A methionine in a helix of the target, small ribosomal subunit protein bS16 from Chitinophagaceae, lay at the centre of this site, with charged residues around it. The binder was an antibody Fv. All structures here were computed, and every effect on binding is a prediction drawn from them rather than a measurement.

Target sequence: MPVKIRLQRHGSKKRPFYFIVVADARSPRDGKFIQKLGTYNPLTVPASVQLDRQKALDWLHKGAQPTDTVRRILSFKGVLYLKHLLRGVKLGLFDDAAAMEKFQVWHSEHEAQLKKRQEANARDRRPRRPMAPTGPKRSES

Starting design: VH: EVQLVESGGGLVQPGGSLRLSCATSGYPFEIPSAHWVRQAPGKGLEWVASIKVKSGTTNYNQRFKGRFTISLDKSKRTAYLQMNSLRAEDTAVYYCASKLLFGLEYWGQGTLVTVSS VL: DIQMTQSPSSLSASVGDRVTITCRASQSIYSKRLNFLHWYQQKPGKAPKVLISYANILMSGVPSRFSGSGSGTDFTLTISSLQPEDFATYYCQHSYNTPWTFGQGTKVEIK

Structure prediction before any mutation:
């Protein structure tokens, strides 16, 4: 049975807000879901993402298939990198300390970049930007 | 959802033995390690033992090494803590916990062991 | 064995206060560019929950008012604006070597 990780629309018509949910692929987009993993607000700059990385990672290991947009969110929050690192540890390519060293480097750079963007946005006072700097294209996922 | 469920707690007399179980479910991949952590009533947390799932390597808090044994049955996805020669000071809630890459990320709800003379 | 010493043992604070809890290891827990220090929150009747790993990585679902800092032997957990739900006991714990040890805990009470 295919399981998807996808966005479920909430909020008002002109002010969308999304739940990041795990759902049966046959379920309506905005209907029943199995589990809520977080929220996505595209109207903030940078876009606001609240995500339970551990639950998301667990579902990915179970074979849940993220949509292209959710895949970009998972990449932005480091979930796909954690999945990659856990696989490397399982295969014996490096130990868990080495994996965490790699993650710490990514995390430090990510937090620094996020802080710079938040400071620039506060001075600029412009809401409503897409998540991440990549723009509207999603083919790299 | 990942769950760890402890069982096997209860009342036991000093000198007795008890085996705790920690059943894991909803876990889609092999966890790297399993841990037991205890907490006496009104007291802090105390690490007891761990086992690395792949290698079977065990580590013990030296206070317990002669009396407590951690083991794993991978086919049942269950870790065990065999506790022998129990003493009143072993009265505690015993948690099982699991580590992936961070600290102890998954915890059970604990099982109470009461050792009463 | 590495001893973890927390300070204070308890504190009482108002909603909105900045709260700082310190943790000292009896020897350095820094290796391979990591500080092997983790912070846990435990509410009455519940299992502990990891808040911060490797000194400063905030775990998912944990509010941004929580932060961790420090390196080597001296570490700090900070709650920038205390909320009613932060009433709990906090533990530091090292995973540098075996045995793993926890600090004695810090009980945070809301006035």
């Amino acid at each position: 049975m295919p399981v998807k990780i996808r966005l479920q629309r909430h909020g008002s018509k002109k002010r969308p807000f999304y739940f990041i949910v795990v759902a049966d692929a046959r379920s309506p987009r905005d209907g029943k879901f199995i589990q809520k993993l977080g929220t996505y607000n595209p109207l903030t700059v940078p876009a606001s993402v609240q995500l339970d990385r551990q639950k998301a990672l667990d579902w990915l290991h179970k074979g849940a298939q993220p949509t292209d947009t959710v895949r970009r969110i998972l990449s932005f929050k480091g979930v796909l990198y954690l999945k990659h690192l856990l696989r490397g540890v399982k295969l014996g390519l490096f130990d868990d300390a080495a994996a965490m060293e790699k993650f710490q480097v990514w995390h430090s750079e990510h937090e620094a970049q996020l802080k710079k963007r938040q400071e620039a946005n506060a001075r600029d006072r412009r809401p409503r930007r897409p998540m991440a700097p990549t723009g509207p294209k999603r083919s790299e996922s | 959802e990942v769950q760890l469920v402890e069982s096997g707690g209860g009342l036991v007399q000093p000198g007795g033995s008890l085996r705790l179980s920690c059943a894991t479910s909803g876990y889609p991949f092999e966890i790297p390690s399993a841990h037991w952590v205890r907490q006496a009533p009104g007291k802090g947390l105390e690490w007891v033992a761990s086992i690395k799932v792949k290698s079977g390597t065990t580590n013990y808090n030296q206070r317990f090494k002669g009396r407590f044994t951690i083991s794993l049955d991978k086919s049942k996805r269950t870790a065990y803590l065999q506790m022998n020669s129990l003493r009143a000071e072993d009265t505690a809630v015993y948690y099982c916990a699991s580590k992936l890459l961070f600290g102890l990320e998954y915890w059970g709800q604990g099982t109470l062991v009461t050792v009463s003379s | 064995d590495i001893q973890m010493t927390q300070s204070p043992s308890s504190l009482s604070a108002s909603v909105g206060d900045r709260v700082t809890i310190t943790c000292r290891a009896s020897q350095s827990i820094y290796s391979k560019r990591l500080n092997f220090l983790h912070w846990y929150q435990q509410k009455p009747g519940k299992a502990p929950k990891v808040l911060i790993s490797y000194a400063n990585i905030l775990m998912s679902g944990v509010p941004s008012r929580f932060s961790g800092s420090g390196s080597g032997t001296d570490f700090t957990l900070t709650i920038s604006s205390l909320q009613p739900e932060d009433f709990a006991t906090y533990y530091c714990q090292h995973s540098y070597n075996t045995p793993w040890t926890f600090g004695q805990g810090t009980k945070v009470e809301i006035k």

Numbering runs sequentially along each chain, not by an antibody scheme. Binder residues are marked heavy or light, and unmarked residues belong to the target. In the starting model, that methionine, M100, was surrounded by heavy L101, heavy F102, light L34 and light Y54. Nearby, heavy K99 formed a salt bridge with D96, and light R33 with E101. Each trial was built on and compared with the best design so far, called the reference.

## Trial 1: heavy G26E + light N56Y

With heavy G26E + light N56Y, predicted affinity rose. In CDR-H1, a glycine that had only grazed K62 became a glutamate that formed a salt bridge with it. In CDR-L2, the tyrosine gave up the asparagine's hydrogen bond to Q104 and merely brushed Q104 and H107. Light R33 gained a backbone hydrogen bond with Q104, while heavy E105 lost contact with Q54. The new charge pair is a plausible source of the gain, but neither substitution was tested alone. Both entered the reference.

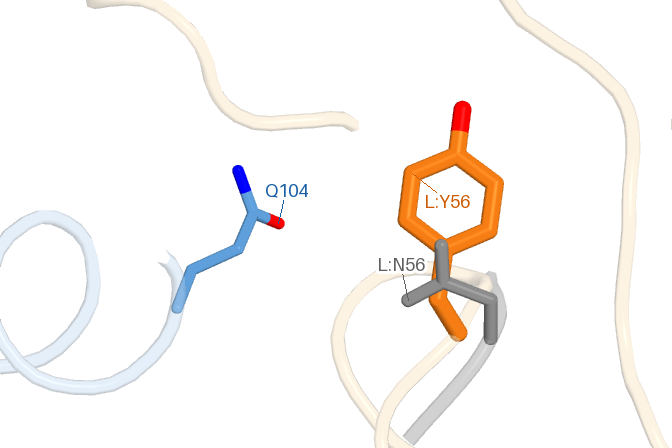
Light N56Y beside Q104, with the old side chain in gray, the new one in orange and the target in blue. Throughout, dashed lines are the polar contacts of just the one model drawn; the text counts only contacts that most of the models share.

## Trial 2: light S60G

Light S60G made the modelled interaction stronger and was kept. The serine, in CDR-L2, had rested against D52 and R53 and hydrogen-bonded to the R53 backbone, whereas the glycine made only faint contact with L51, D52 and R53. The contacts do not explain the gain, though glycine may have let the backbone settle more comfortably against the target.

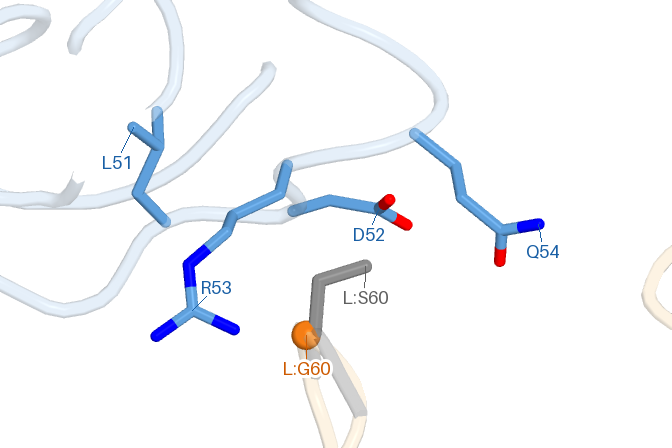
Light S60G with target L51, D52, R53 and Q54.

## Trial 3: heavy F29L + light L34V

Predicted affinity fell with heavy F29L + light L34V, and the pair was dropped. In CDR-H1, the phenylalanine had lain against H61, but leucine only skimmed D58. In CDR-L1, leucine had spanned A97, M100, E101 and Q104, while valine reached just E101 and Q104. The hydrogen bond from heavy Y106 to D58 also went, as did the contacts of light R33 and light I57 with Q104. Both smaller side chains covered less of the target, so either could have been responsible.

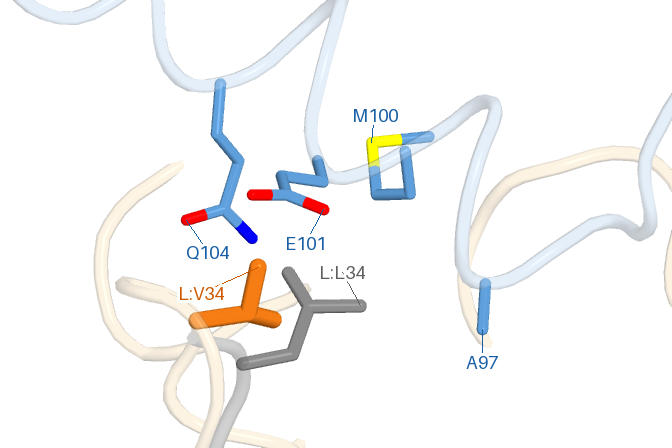
Light L34V with target A97, M100, E101 and Q104.

## Trial 4: heavy L101V

Heavy L101V left the modelled interaction much weaker, and the leucine stayed. From CDR-H3, it had fitted against L86, D96 and M100. Valine kept L86 and M100 and picked up L82, but lost D96. Valine is shorter and branches next to the backbone, so the large penalty suggests that this hydrophobic patch required a particular shape as well as a nonpolar side chain.

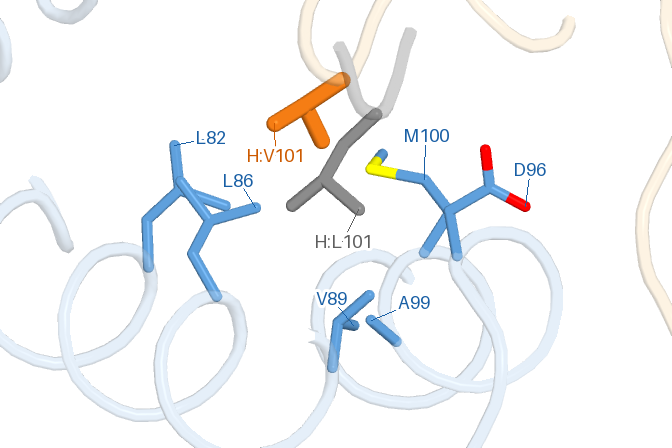
Heavy L101V among target L82, L86, V89, D96, A99 and M100.

## Trial 5: light R33Y + light Y56T

Light R33Y + light Y56T lowered predicted affinity and was not kept. The arginine had lain along E101 and made a backbone hydrogen bond with Q104; tyrosine only grazed these residues and V105. The threonine, like the tyrosine it replaced, hardly engaged Q104. Further losses were light I57 against Q104, the backbone hydrogen bond between light L58 and R53, and the hydrogen bond from heavy E1 to Q35. The light chain's hold seems to have loosened broadly, with neither substitution clearly to blame.

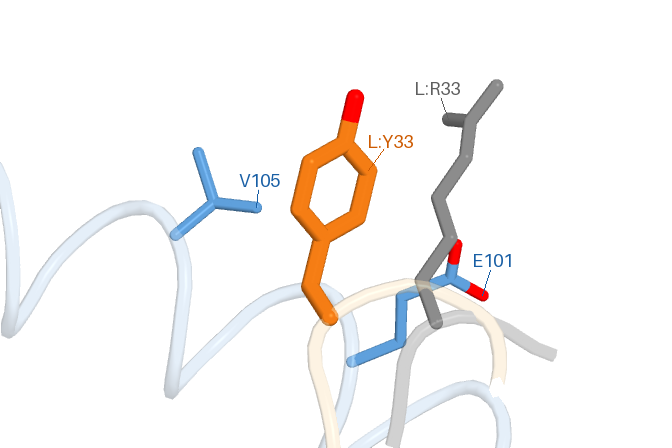
Light R33Y near target E101 and V105.

## Trial 6: heavy L101Y + heavy Y106L + light Y54W

For heavy L101Y + heavy Y106L + light Y54W, predicted affinity fell sharply, and all were discarded. The complex could not be modelled reliably, so the new contacts are unknown. Heavy L101 and light Y54 had both touched M100, and heavy Y106 had hydrogen-bonded to D58. Larger rings may have crowded the methionine while leucine removed a polar anchor, but these effects cannot be separated.

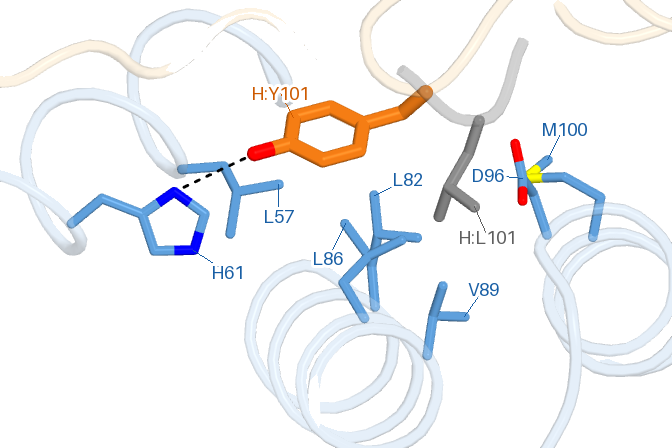
Heavy L101Y with target L57, H61, L82, L86, V89, D96 and M100.

## Trial 7: heavy L101Y

On its own, heavy L101Y weakened the modelled interaction, leaving the reference unchanged. Tyrosine retained L86 and M100 but, like valine, lost D96. The salt bridge from heavy K99 to D96 disappeared, along with heavy L100 against L86 and the heavy Y106 hydrogen bond to D58. New contacts of heavy E1 with K55 and light Y56 with Q104 did not compensate. With both a smaller and a larger residue faring worse, leucine appeared to be the closest fit.

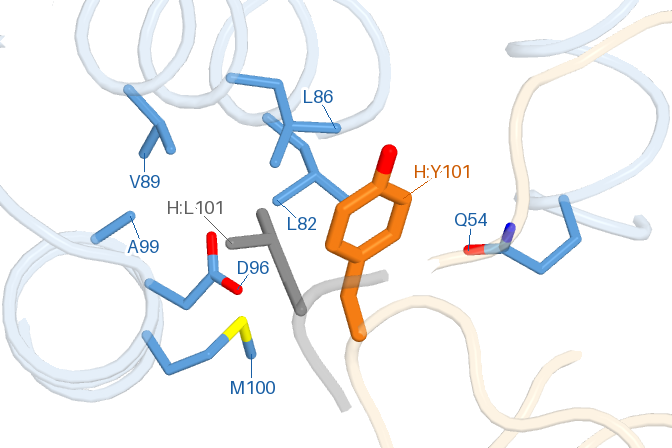
Heavy L101Y with target Q54, L82, L86, V89, D96, A99 and M100.

## Trial 8: heavy P28M

Predicted affinity was essentially unchanged by heavy P28M, which was not adopted. In the reference, this CDR-H1 proline sat loosely beside D58, H61 and K62, and methionine made fuller contact with D58 and K62. A nonpolar chain laid against charged residues presumably had little to gain.

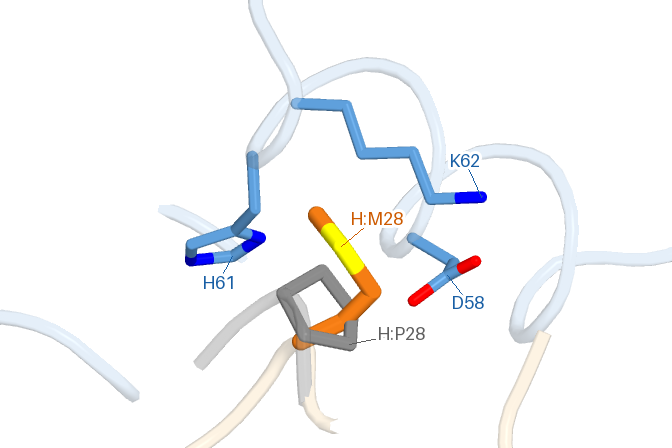
Heavy P28M beside target D58, H61 and K62.

## Trial 9: light L34Y

The modelled interaction became far weaker with light L34Y, so it was rejected. Leucine had nestled among A97, M100, E101 and Q104, but with tyrosine no dependable binding arrangement emerged. A long, rigid ring may simply not fit where the loop lies against this helix.

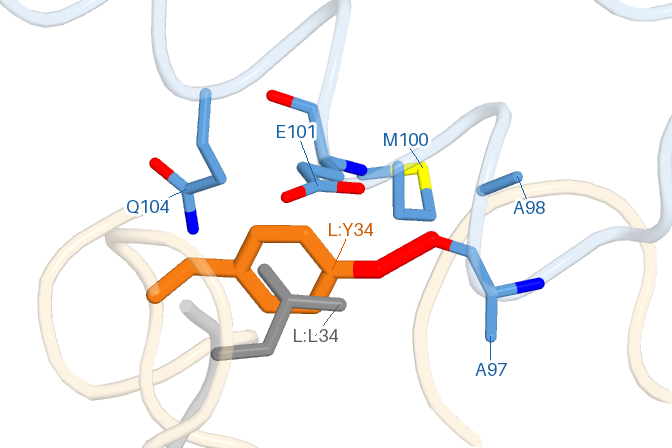
Light L34Y with target A97, A98, M100, E101 and Q104.

## Trial 10: heavy E26I + heavy E30Y + heavy E105R

Heavy E26I + heavy E30Y + heavy E105R brought predicted affinity down, and none was retained. Isoleucine abolished the salt bridge to K62 and found no lasting contact. Tyrosine leaned on K90, which the glutamate had scarcely reached, and the CDR-H3 arginine kept Q54 while adding a salt bridge to D58. Meanwhile, heavy E1 lost Q35, heavy F102 lost F103, and light R33 lost its hydrogen bond with Q104. The attractive new charge pair was apparently not enough to offset the losses.

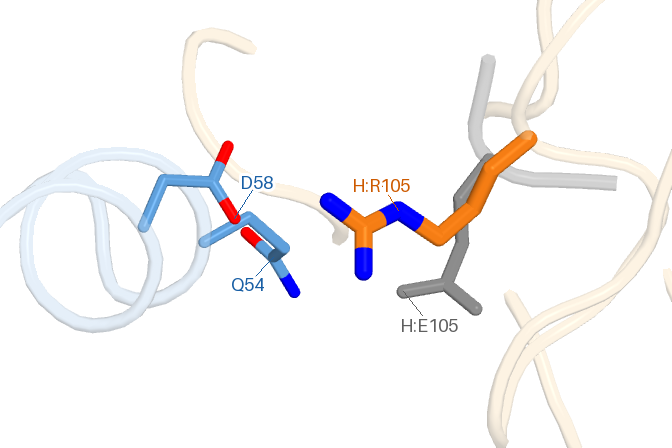
Heavy E105R with target Q54 and D58.

## Trial 11: light R33V + light I57M

Light R33V + light I57M left the modelled interaction about as strong as before, and the reference stood. Valine touched E101 and Q104 without the arginine's hydrogen bond. In CDR-L2, methionine turned to M100, abandoning the isoleucine's contacts with F103, Q104 and H107. Heavy E30 gained a backbone hydrogen bond with K90, heavy K54 met L91 and heavy L101 met L82, while heavy E1 lost Q35, heavy F102 lost F103 and light L34 lost A97. These shifts seem to have cancelled, so neither original residue looked indispensable.

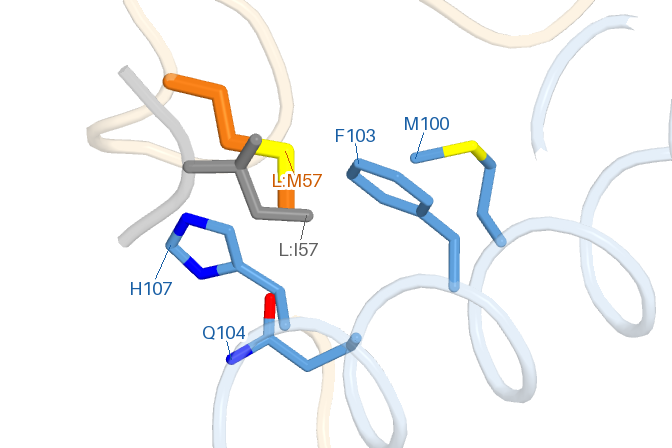
Light I57M with target M100, F103, Q104 and H107.

## Trial 12: light L58D

Predicted affinity rose with light L58D, which joined the reference. The CDR-L2 leucine had offered only a backbone hydrogen bond to R53. Aspartate preserved it and added a salt bridge to R53 and a hydrogen bond to H107. A carboxylate evidently suited this polar spot well enough to outweigh any repulsion from nearby E111.

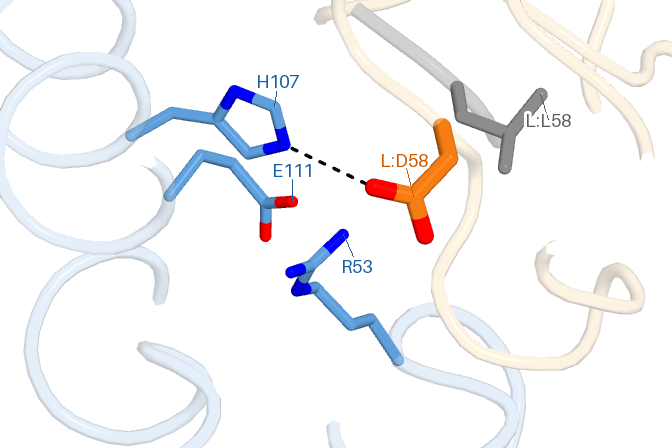
Light L58D with target R53, H107 and E111.

## Trial 13: heavy K54S + heavy K99R + heavy F102L

Together, heavy K54S + heavy K99R + heavy F102L made the modelled interaction weaker and were set aside. In CDR-H2, serine lost the lysine's marginal contact with K90. In CDR-H3, arginine maintained the salt bridge to D96, but leucine reached only M100, where phenylalanine had also covered L82 and F103. Heavy V2 gained contact with D58. The reduced hydrophobic coverage is the likeliest cause, although it was not isolated.

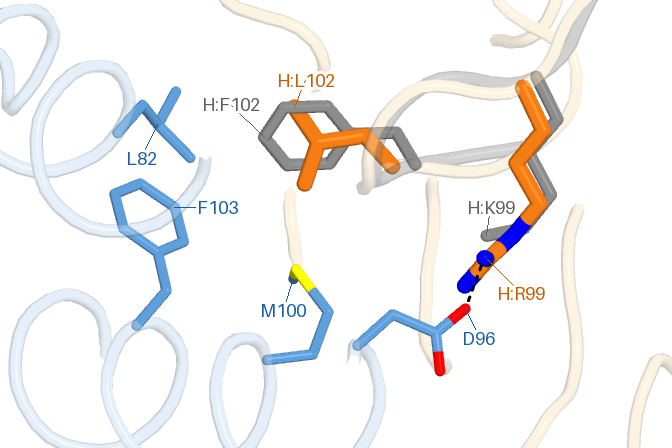
Heavy F102L and heavy K99R with target L82, D96, M100 and F103.

## Trial 14: heavy L101V + light L34V + light F36E

A large fall in predicted affinity followed heavy L101V + light L34V + light F36E, and the reference was retained. Heavy V101 again traded D96 for L82, and light V34 held only E101. In CDR-L1, glutamate all but lost the phenylalanine's contact with A97. Light Y56 gained contact with Q104 as light R33 lost its hydrogen bond there. Heavy L101V had been very costly alone and could account for much of this.

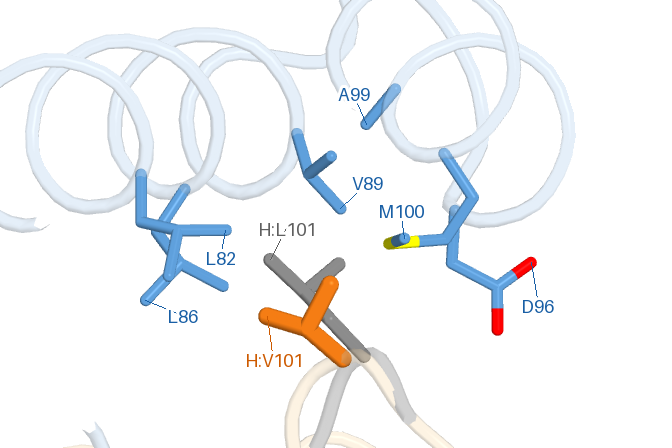
Heavy L101V with target L82, L86, V89, D96, A99 and M100.

## Trial 15: heavy F29Y + light D58E

The modelled interaction weakened with heavy F29Y + light D58E, so neither was carried forward. Tyrosine still lay against H61, and glutamate reproduced the aspartate's bonds to R53 and H107, again close to E111. The contacts offer no explanation, and even these conservative substitutions together carried a cost.

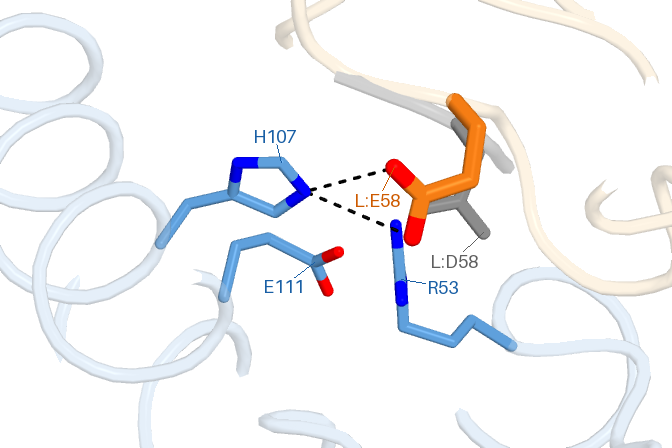
Light D58E with target R53, H107 and E111.

## Trial 16: light L34V

By itself, light L34V reduced predicted affinity and was discarded. Valine kept E101 but lost A97, M100 and Q104, and heavy L101 slipped away from D96. Taken with the tyrosine result, this suggests that leucine was long enough to span the helix surface without crowding it.

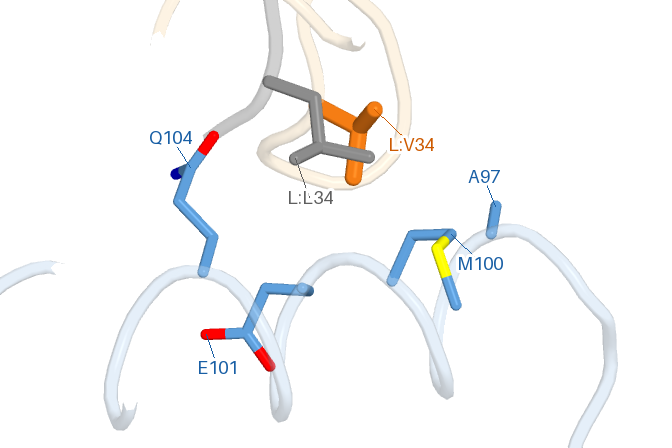
Light L34V beside target A97, M100, E101 and Q104.

## Trial 17: heavy P28M + heavy P32R + light S31Y

Heavy P28M + heavy P32R + light S31Y strengthened the modelled interaction and became the reference. Where proline had touched D58, H61 and K62, methionine now lay against L86 and K90. Heavy Y27 gained L57 and D58, and heavy V2 gained D58, while heavy F29 left H61 and heavy Y106 left D58. Neither heavy R32 nor light Y31 contacted the target steadily, nor had their predecessors. Removing both prolines may have let CDR-H1 rearrange, but heavy P28M alone had been neutral in an earlier reference, so no single substitution can take the credit.

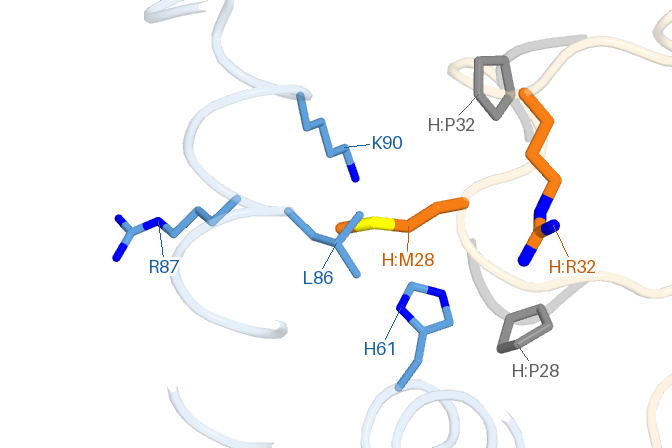
Heavy P28M and heavy P32R with target H61, L86, R87 and K90, the old binder laid onto the new pose.

## What the target favors

The best design came from trial 17. It carried heavy G26E + P28M + P32R and light S31Y + N56Y + L58D + S60G, with a confidently modelled interface and a predicted affinity far above the starting design's.

Final design: VH: EVQLVESGGGLVQPGGSLRLSCATSEYMFEIRSAHWVRQAPGKGLEWVASIKVKSGTTNYNQRFKGRFTISLDKSKRTAYLQMNSLRAEDTAVYYCASKLLFGLEYWGQGTLVTVSS VL: DIQMTQSPSSLSASVGDRVTITCRASQSIYYKRLNFLHWYQQKPGKAPKVLISYAYIDMGGVPSRFSGSGSGTDFTLTISSLQPEDFATYYCQHSYNTPWTFGQGTKVEIK

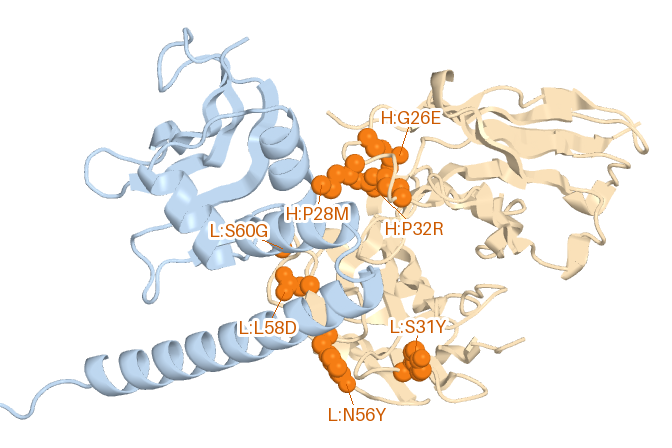
The final complex, with the target in pale blue, the binder in pale orange and side chains that differ from the start as orange spheres.

The predictions favor closely fitted hydrophobic side chains around M100. The evidence is clearest for heavy L101, against L86 and D96, and light L34, along A97 to Q104. Heavy F102, covering L82 and F103, probably belongs with them, and light Y54 completes the ring around the methionine.

At the rim, they favor complementary charges, above all light D58 facing R53 and H107. Heavy K99 with D96, heavy E30 with K90 and light R33 with E101 also paired in the final model, whereas the early bridge from heavy E26 to K62 was no longer evident. Glycine is preferred to serine at light 60, where the final backbone hydrogen-bonded with that of L51. In CDR-H1, the favored arrangement puts heavy Y27 against L57, D58 and H61, and heavy M28 against L86 and K90.

The predictions argue chiefly against resizing the two central leucines, since valine and tyrosine each weakened modelled binding at both positions. They also caution against judging a substitution by added contacts alone, because these did not always raise predicted affinity.